Nanobody mutations against a bacterial enoyl-ACP reductase-like protein

Target, a bacterial enoyl-ACP reductase-like protein: MTVSGGGAIVNVSSAAATLGSPGEYVHYAAAKGAVDTMTVGLSKEVGPAGIRVNAVAPGVIRTEFHADPERPDKLGPSTPLGRPGLPEEIAGAVAWLLSPDASYATGTVMRVAGGR

Starting nanobody (both chains numbered sequentially): EVQLLESGGGLVQPGGSLRLSCAASGRTEGILLMGWFRQAPGKGREFVATIIVSNGRTYYGDSVKGRFTISRDNSKNTAYLQMNSLRAEDTAVYYCAALALEPYSEGLFVLEFYWGQGTQVTVSS

This is the structural model for those sequences.
């Protein structure tokens, strides 16, 4: 999903796009891989116009919406940070990429996944 | 499934002030940040300000820093934009936006952006 404003676009991807998610959510991973490719391509097309295009790729995040409430607890300890992430940890990355503080960031898919 | 309703726009003289409000309804418990963007005639949408719901941290576009303040009422799912020292260049339709966490499929989630309908701000003498 995409937000655009003032020459900054942030797409929402997933760490699954680079990991492939074998045996679980291959369709989800494929769709997010397309988001990553579009992020890079569009950034090159619109960069000369001063428009930045980036993506945030979340990993395992603790939410109230999991159909399997054990999924974050199963996968989180396997990350290098040893825990699942929090939704606000993703929101912070999105806000930064939209802001002028990220003025030289374009074409990046920023993994926010605890090292995974 | 988040709806955003902006209010508070209008006509104001240069140097004046306005306060915009954005009330969120629907599945508001998943909202992670709220923000404001604006679009002047013939231009693209410009980032104005954001606030992160969990910790209140704010970010501003360079053109409004020091003049505009974003805030949120923690009890009402409402974000505000206090616009001071308004200039003709601030004339635009102002859009509220929210980033929300939504369930996608069994065991997955997505982050979705939601937009309001916009409220007109006109700065004219």
């Amino acid at each position: 999903m995409t937000v655009s404003g003032g020459g900054a676009i942030v797409n929402v991807s997933s760490a699954a796009a680079t990991l492939g998610s074998p045996g679980e959510y291959v369709h989800y991973a494929a769709a997010k891989g397309a988001v990553d490719t579009m992020t890079v391509g569009l950034s090159k097309e619109v960069g000369p116009a001063g428009i930045r295009v980036n993506a945030v790729a979340p990993g395992v995040i603790r939410t109230e919406f999991h159909a399997d409430p054990e999924r974050p607890d199963k996968l989180g300890p396997s990350t290098p940070l040893g825990r699942p992430g929090l939704p606000e940890e993703i929101a912070g990355a999105v806000a930064w990429l939209l802001s002028p503080d990220a003025s030289y960031a374009t074409g990046t898919v920023m993994r926010v996944a605890g090292g995974r | 499934e988040v709806q955003l309703l902006e209010s508070g726009g209008g006509l104001v003289q240069p140097g004046g002030s306005l306060r915009l409000s954005c009330a969120a309804s629907g599945r508001t418990e998943g909202i992670l940040l709220m923000g404001w963007f604006r679009q002047a005639p013939g231009k693209g949408r410009e980032f104005v300000a954001t606030i992160i719901v969990s910790n209140g941290r704010t970010y501003y576009g360079d053109s409004v820093k020091g003049r505009f303040t974003i805030s949120r009422d923690n009890s009402k799912n409402t974000a505000y934009l206090q616009m001071n020292s308004l200039r003709a260049e601030d004339t635009a339709v102002y859009y509220c936006a929210a980033l929300a966490l939504e369930p996608y499929s069994e065991g997955l989630f997505v982050l979705e952006f939601y937009w309001g309908q916009g409220t007109q701000v006109t700065v004219s003498s």

All structures were predicted, and all effects were computed from their binding interfaces rather than measured.

The first candidate carried P103V in CDR3, where the proline only grazed target F65. Predicted binding was essentially unchanged, and the starting nanobody remained the template. Valine rested against F65 and binder F109 reached target P58, but binder Y104 left target Y28, possibly offsetting those gains.

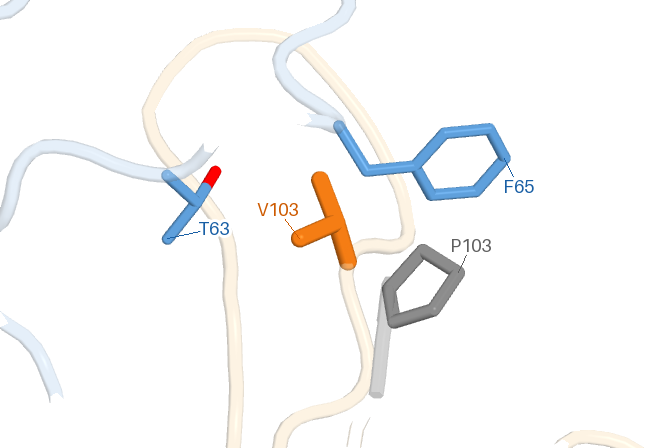
P103V beside target T63 and F65, with the old side chain in gray, the new one in orange and target residues in blue. Only one of the repeated predictions is pictured each time, with dashes for its possible hydrogen bonds; the discussion ignores those that don't recur across predictions.

Y59L replaced a CDR2 tyrosine that lay against target A95 and S99. Computed binding went down, and the mutation was dropped. Leucine touched the same residues, so the contacts alone did not explain the loss; the broad ring may have covered this surface better.

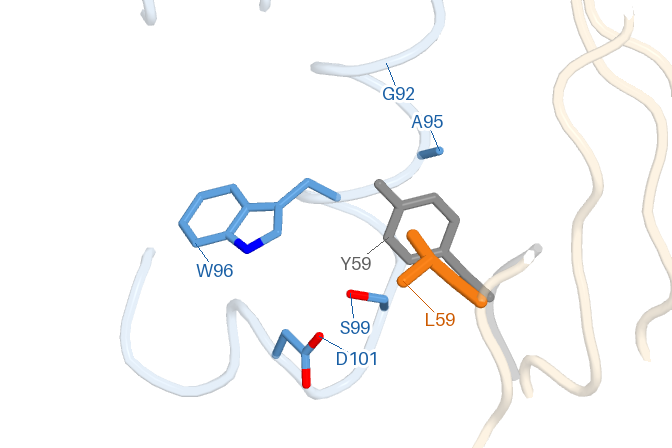
Y59L with target G92, A95, W96, S99 and D101.

In CDR3, Y104M changed a tyrosine that leaned on target Y28. The predicted effect was neutral, leaving the template as it was. Methionine kept that contact, suggesting that it needed no ring. Binder E112 and F113 lost touch with target M1 and V3, respectively, at no apparent cost.

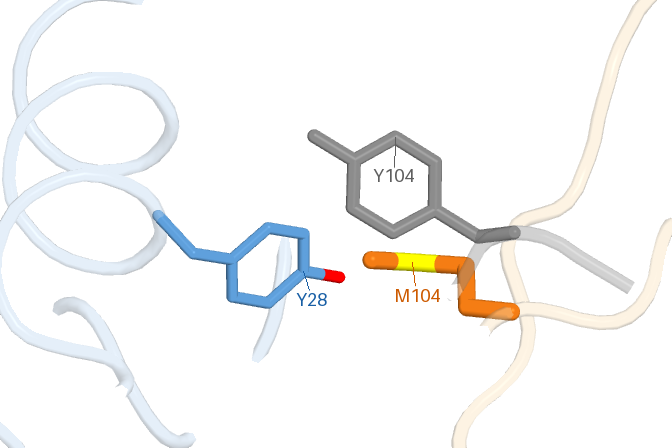
Y104M next to target Y28.

I52L altered a CDR2 isoleucine that skimmed the target helix at A91, G92 and A95. This candidate outperformed the template in silico and replaced it. Leucine settled against those residues, probably because branching farther from the backbone let it reach the flat patch formed by alanine and glycine. Binder Y59 also gained target W96, while binder E112 and W115 parted from target M1 and V3.

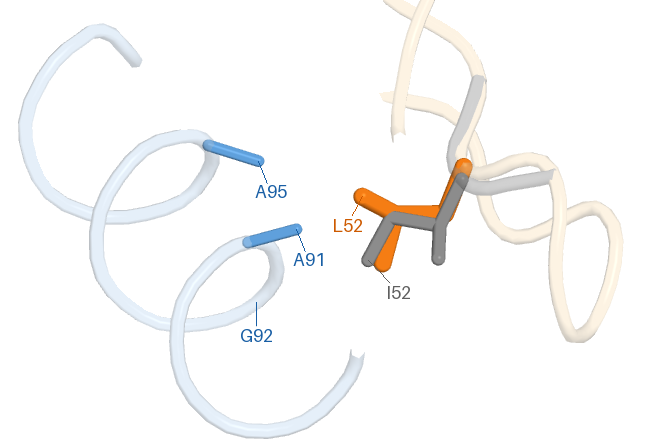
I52L with target A91, G92 and A95.

L99W put tryptophan in place of a CDR3 leucine that contacted A91 and V94 on the same target helix. Predicted binding was sharply reduced, and leucine stayed. Tryptophan met target V94 and L98, but the nanobody shifted, separating binder F109, F111's predecessor L111 and F113 from target I61, I90 and V94, respectively. The double ring was likely too bulky to fit without displacing its neighbors.

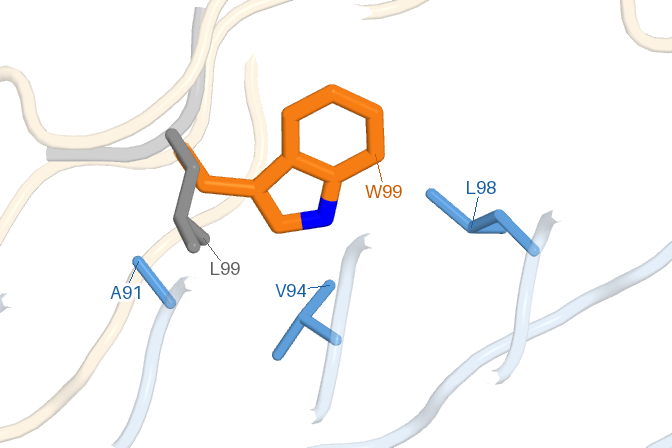
L99W with target A91, V94 and L98.

L99I exchanged that same leucine, seated on target A91 and V94, for its isomer. The candidate was predicted to bind worse and was set aside. Isoleucine lost A91 and only brushed V94; binder F113 also left V94, although binder F109 picked up target P58. Branching next to the backbone probably left too little reach, echoing the result at binder position 52.

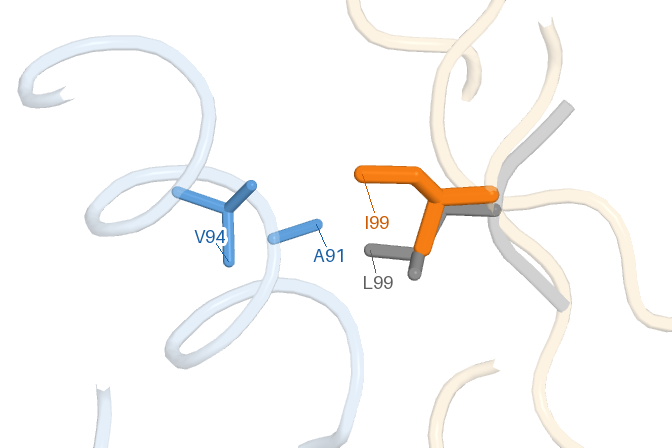
L99I beside target A91 and V94.

Farther along CDR3, L111F enlarged a leucine that touched target V12 and I90. Computed binding went up, making this the new template. Phenylalanine kept those partners and added target P58 and P87, so the ring appeared to fill a hydrophobic pocket between strand and helix residues more completely. A salt bridge also formed between binder R27 and target E64.

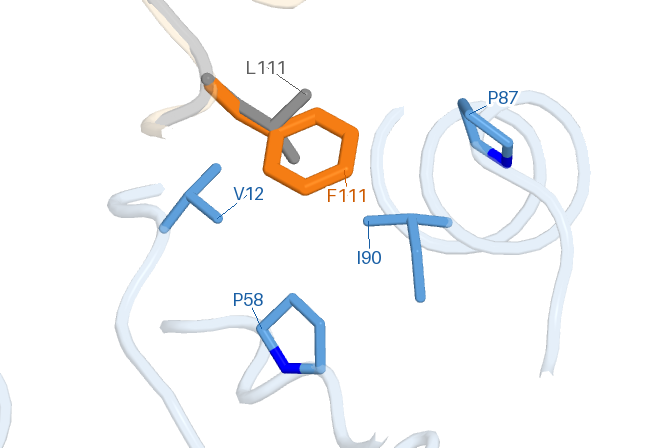
L111F among target V12, P58, P87 and I90.

L108G removed a CDR3 side chain that rested on target Y25 and Y28. It performed about as well as the template in silico and was not kept. Glycine made only a glancing contact with target F65, and binder R27 lost its salt bridge. Neither that bridge nor the tyrosine contacts seemed to contribute much.

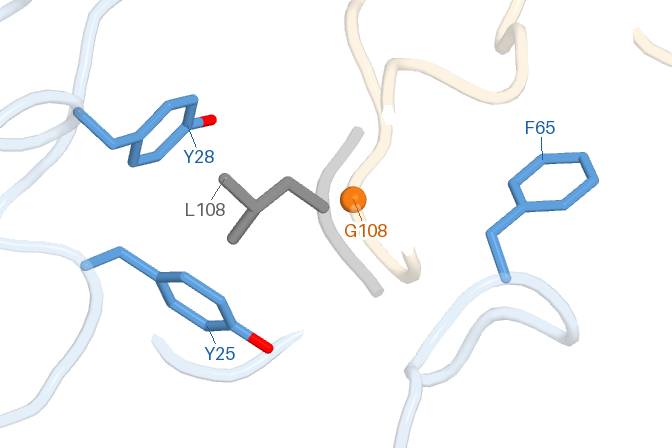
L108G with target Y25, Y28 and F65.

Y59R/F111N replaced two aromatic residues: binder Y59 lay on target A95, W96 and S99, and binder F111 sat among target V12, P58, P87 and I90. The predicted effect was strongly negative, and both mutations were discarded. The nanobody could not be placed reliably on the target, so no new contacts could be assigned. Charged and polar groups probably suited these largely nonpolar surfaces poorly, though neither mutation could be blamed individually.

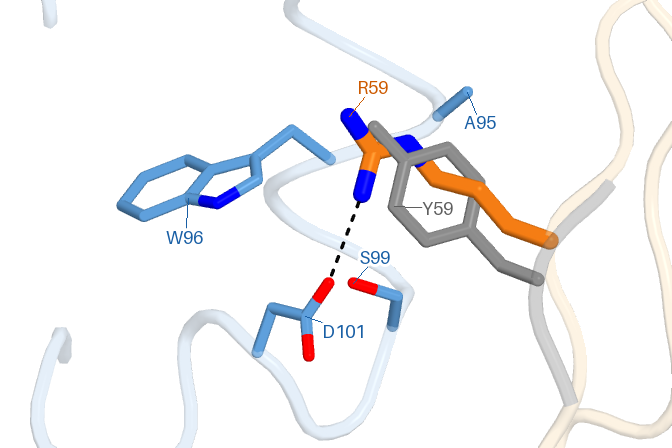
Y59R, from Y59R/F111N, with target A95, W96, S99 and D101.

L101V shortened a CDR3 leucine in contact with target T63, F65 and P87. Computed binding held roughly steady, and the template stood. Valine retained F65 and P87 but not T63, and the bridge from binder R27 to target E64 disappeared. A smaller hydrophobic side chain was apparently sufficient here.

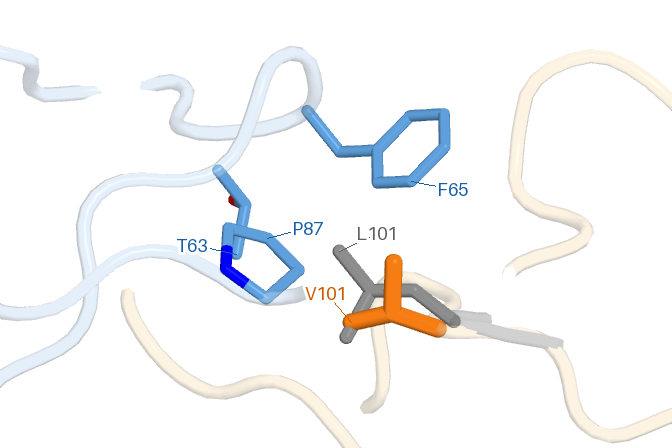
L101V near target T63, F65 and P87.

L99F/E102V changed two CDR3 residues, the leucine on target A91 and V94 and a glutamate that just reached target F65. Predicted binding was improved, and both mutations entered the template. Binder F99 added target I90 to the leucine's contacts, whereas binder V102 had no persistent partner. Binder F111 gained target I61, while binder R27, Y59 and L101 lost target E64, W96 and F65, respectively. A single ring plausibly filled more space than leucine without the crowding of tryptophan, but removing the glutamate could also have helped.

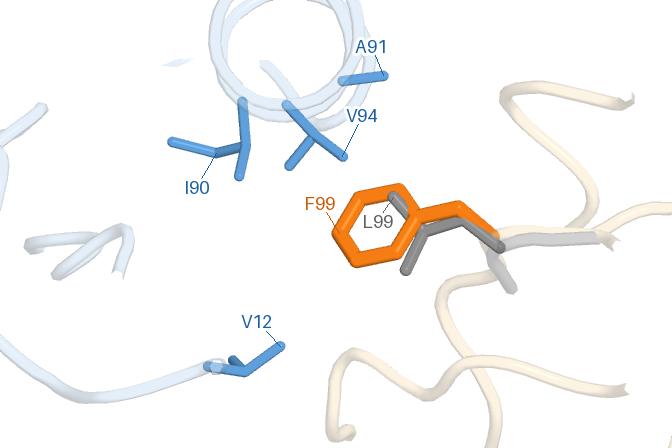
L99F, from L99F/E102V, with target V12, I90, A91 and V94.

F111A took away the binder ring surrounded by target V12, P58, I61, P87 and I90. Computed binding fell steeply, so phenylalanine was retained. Alanine reached only V12, presumably leaving the hydrophobic pocket mostly empty. New contacts from binder Y59, P103 and F109 to target W96, F65 and I61 did not compensate.

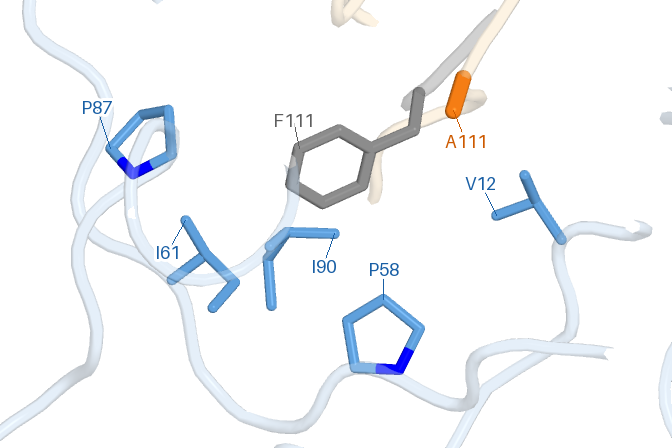
F111A among target V12, P58, I61, P87 and I90.

In CDR2, S54K introduced a positive charge where serine touched target E88. There was little predicted effect, and serine stayed. Lysine lay against E88 and formed a salt bridge with it, but the cost of shedding water and ordering a flexible side chain may have cancelled the attraction.

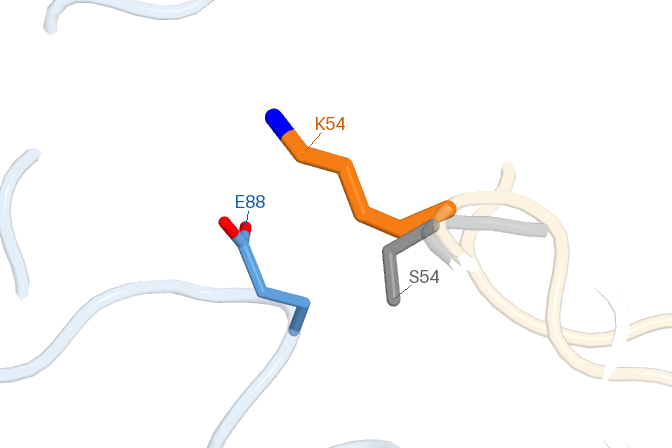
S54K beside target E88.

E29S replaced a CDR1 glutamate that had no lasting contact with the target. The candidate was predicted to bind about as well as the template and was not adopted. Serine only brushed target F65, consistent with a position at the edge of the interface.

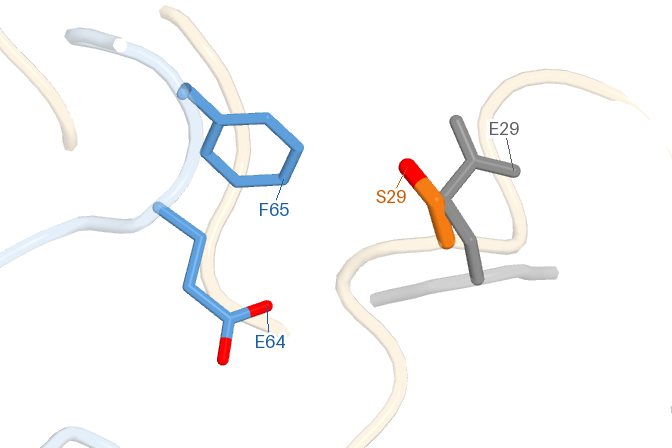
E29S with target E64 and F65.

F109R swapped a CDR3 phenylalanine resting on target T63 for arginine. Predicted binding barely moved, and the template was kept. Arginine maintained the contact, suggesting that this polar loop residue could accept either a ring or a long charged side chain as its neighbor.

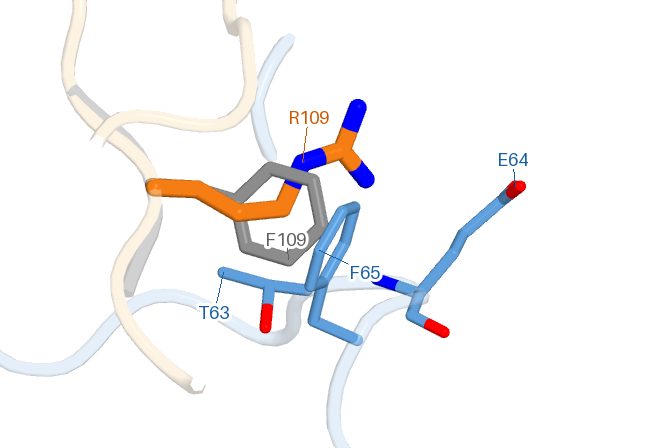
F109R near target T63, E64 and F65.

V53W/F99L enlarged a CDR2 valine that had no regular target partner and restored leucine where binder F99 touched target I90, A91 and V94. The pair underperformed in silico and was rejected. Binder W53 found no partner either, L99 lacked the contact with target I90, and binder F111 lost target I61, although binder L33 gained target A91. This again pointed toward a benefit from phenylalanine at 99, without excluding a penalty from the tryptophan.

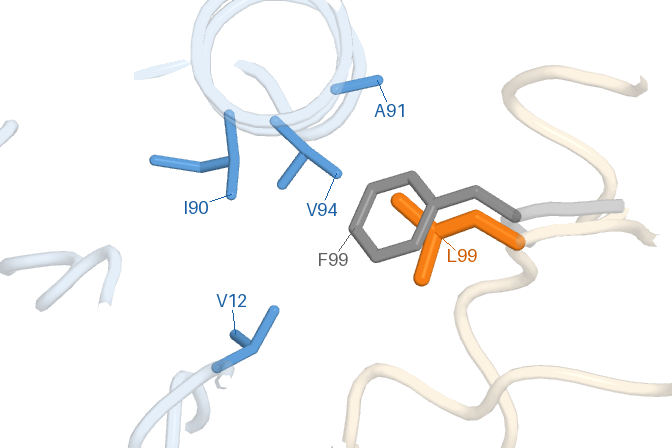
F99L, from V53W/F99L, with target V12, I90, A91 and V94.

The best design overall carried I52L/L99F/E102V/L111F. Its interface was modelled with confidence, and it was predicted to bind far better than the starting nanobody.

Final sequence: EVQLLESGGGLVQPGGSLRLSCAASGRTEGILLMGWFRQAPGKGREFVATILVSNGRTYYGDSVKGRFTISRDNSKNTAYLQMNSLRAEDTAVYYCAAFALVPYSEGLFVFEFYWGQGTQVTVSS

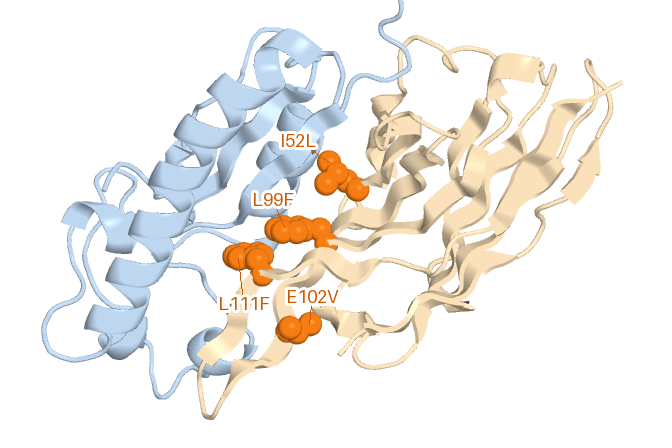
The final complex, with the target in pale blue, the nanobody in pale orange and side chains that differ from the start as orange spheres.

The predictions favored closely fitted hydrophobic side chains along the target's helical surface from P87 to A95 and in the adjoining pocket lined by V12, P58 and I61. In the binder, position 111 gave the clearest case, with phenylalanine ahead of leucine and far ahead of alanine. Position 52 favored leucine over isoleucine against target A91, G92 and A95, and binder position 59 favored tyrosine over leucine. Binder position 99 accommodated leucine and probably preferred phenylalanine, though that exchange was only seen alongside other mutations.

The predictions argued against tryptophan or isoleucine at binder position 99, a very small residue at 111, and polar replacements of the rings at 59 and 111 together. They were largely indifferent to the mutations tried at binder positions 29, 101, 103, 104, 108 and 109, which lay near target loops, and to an added salt bridge from 54 to target E88.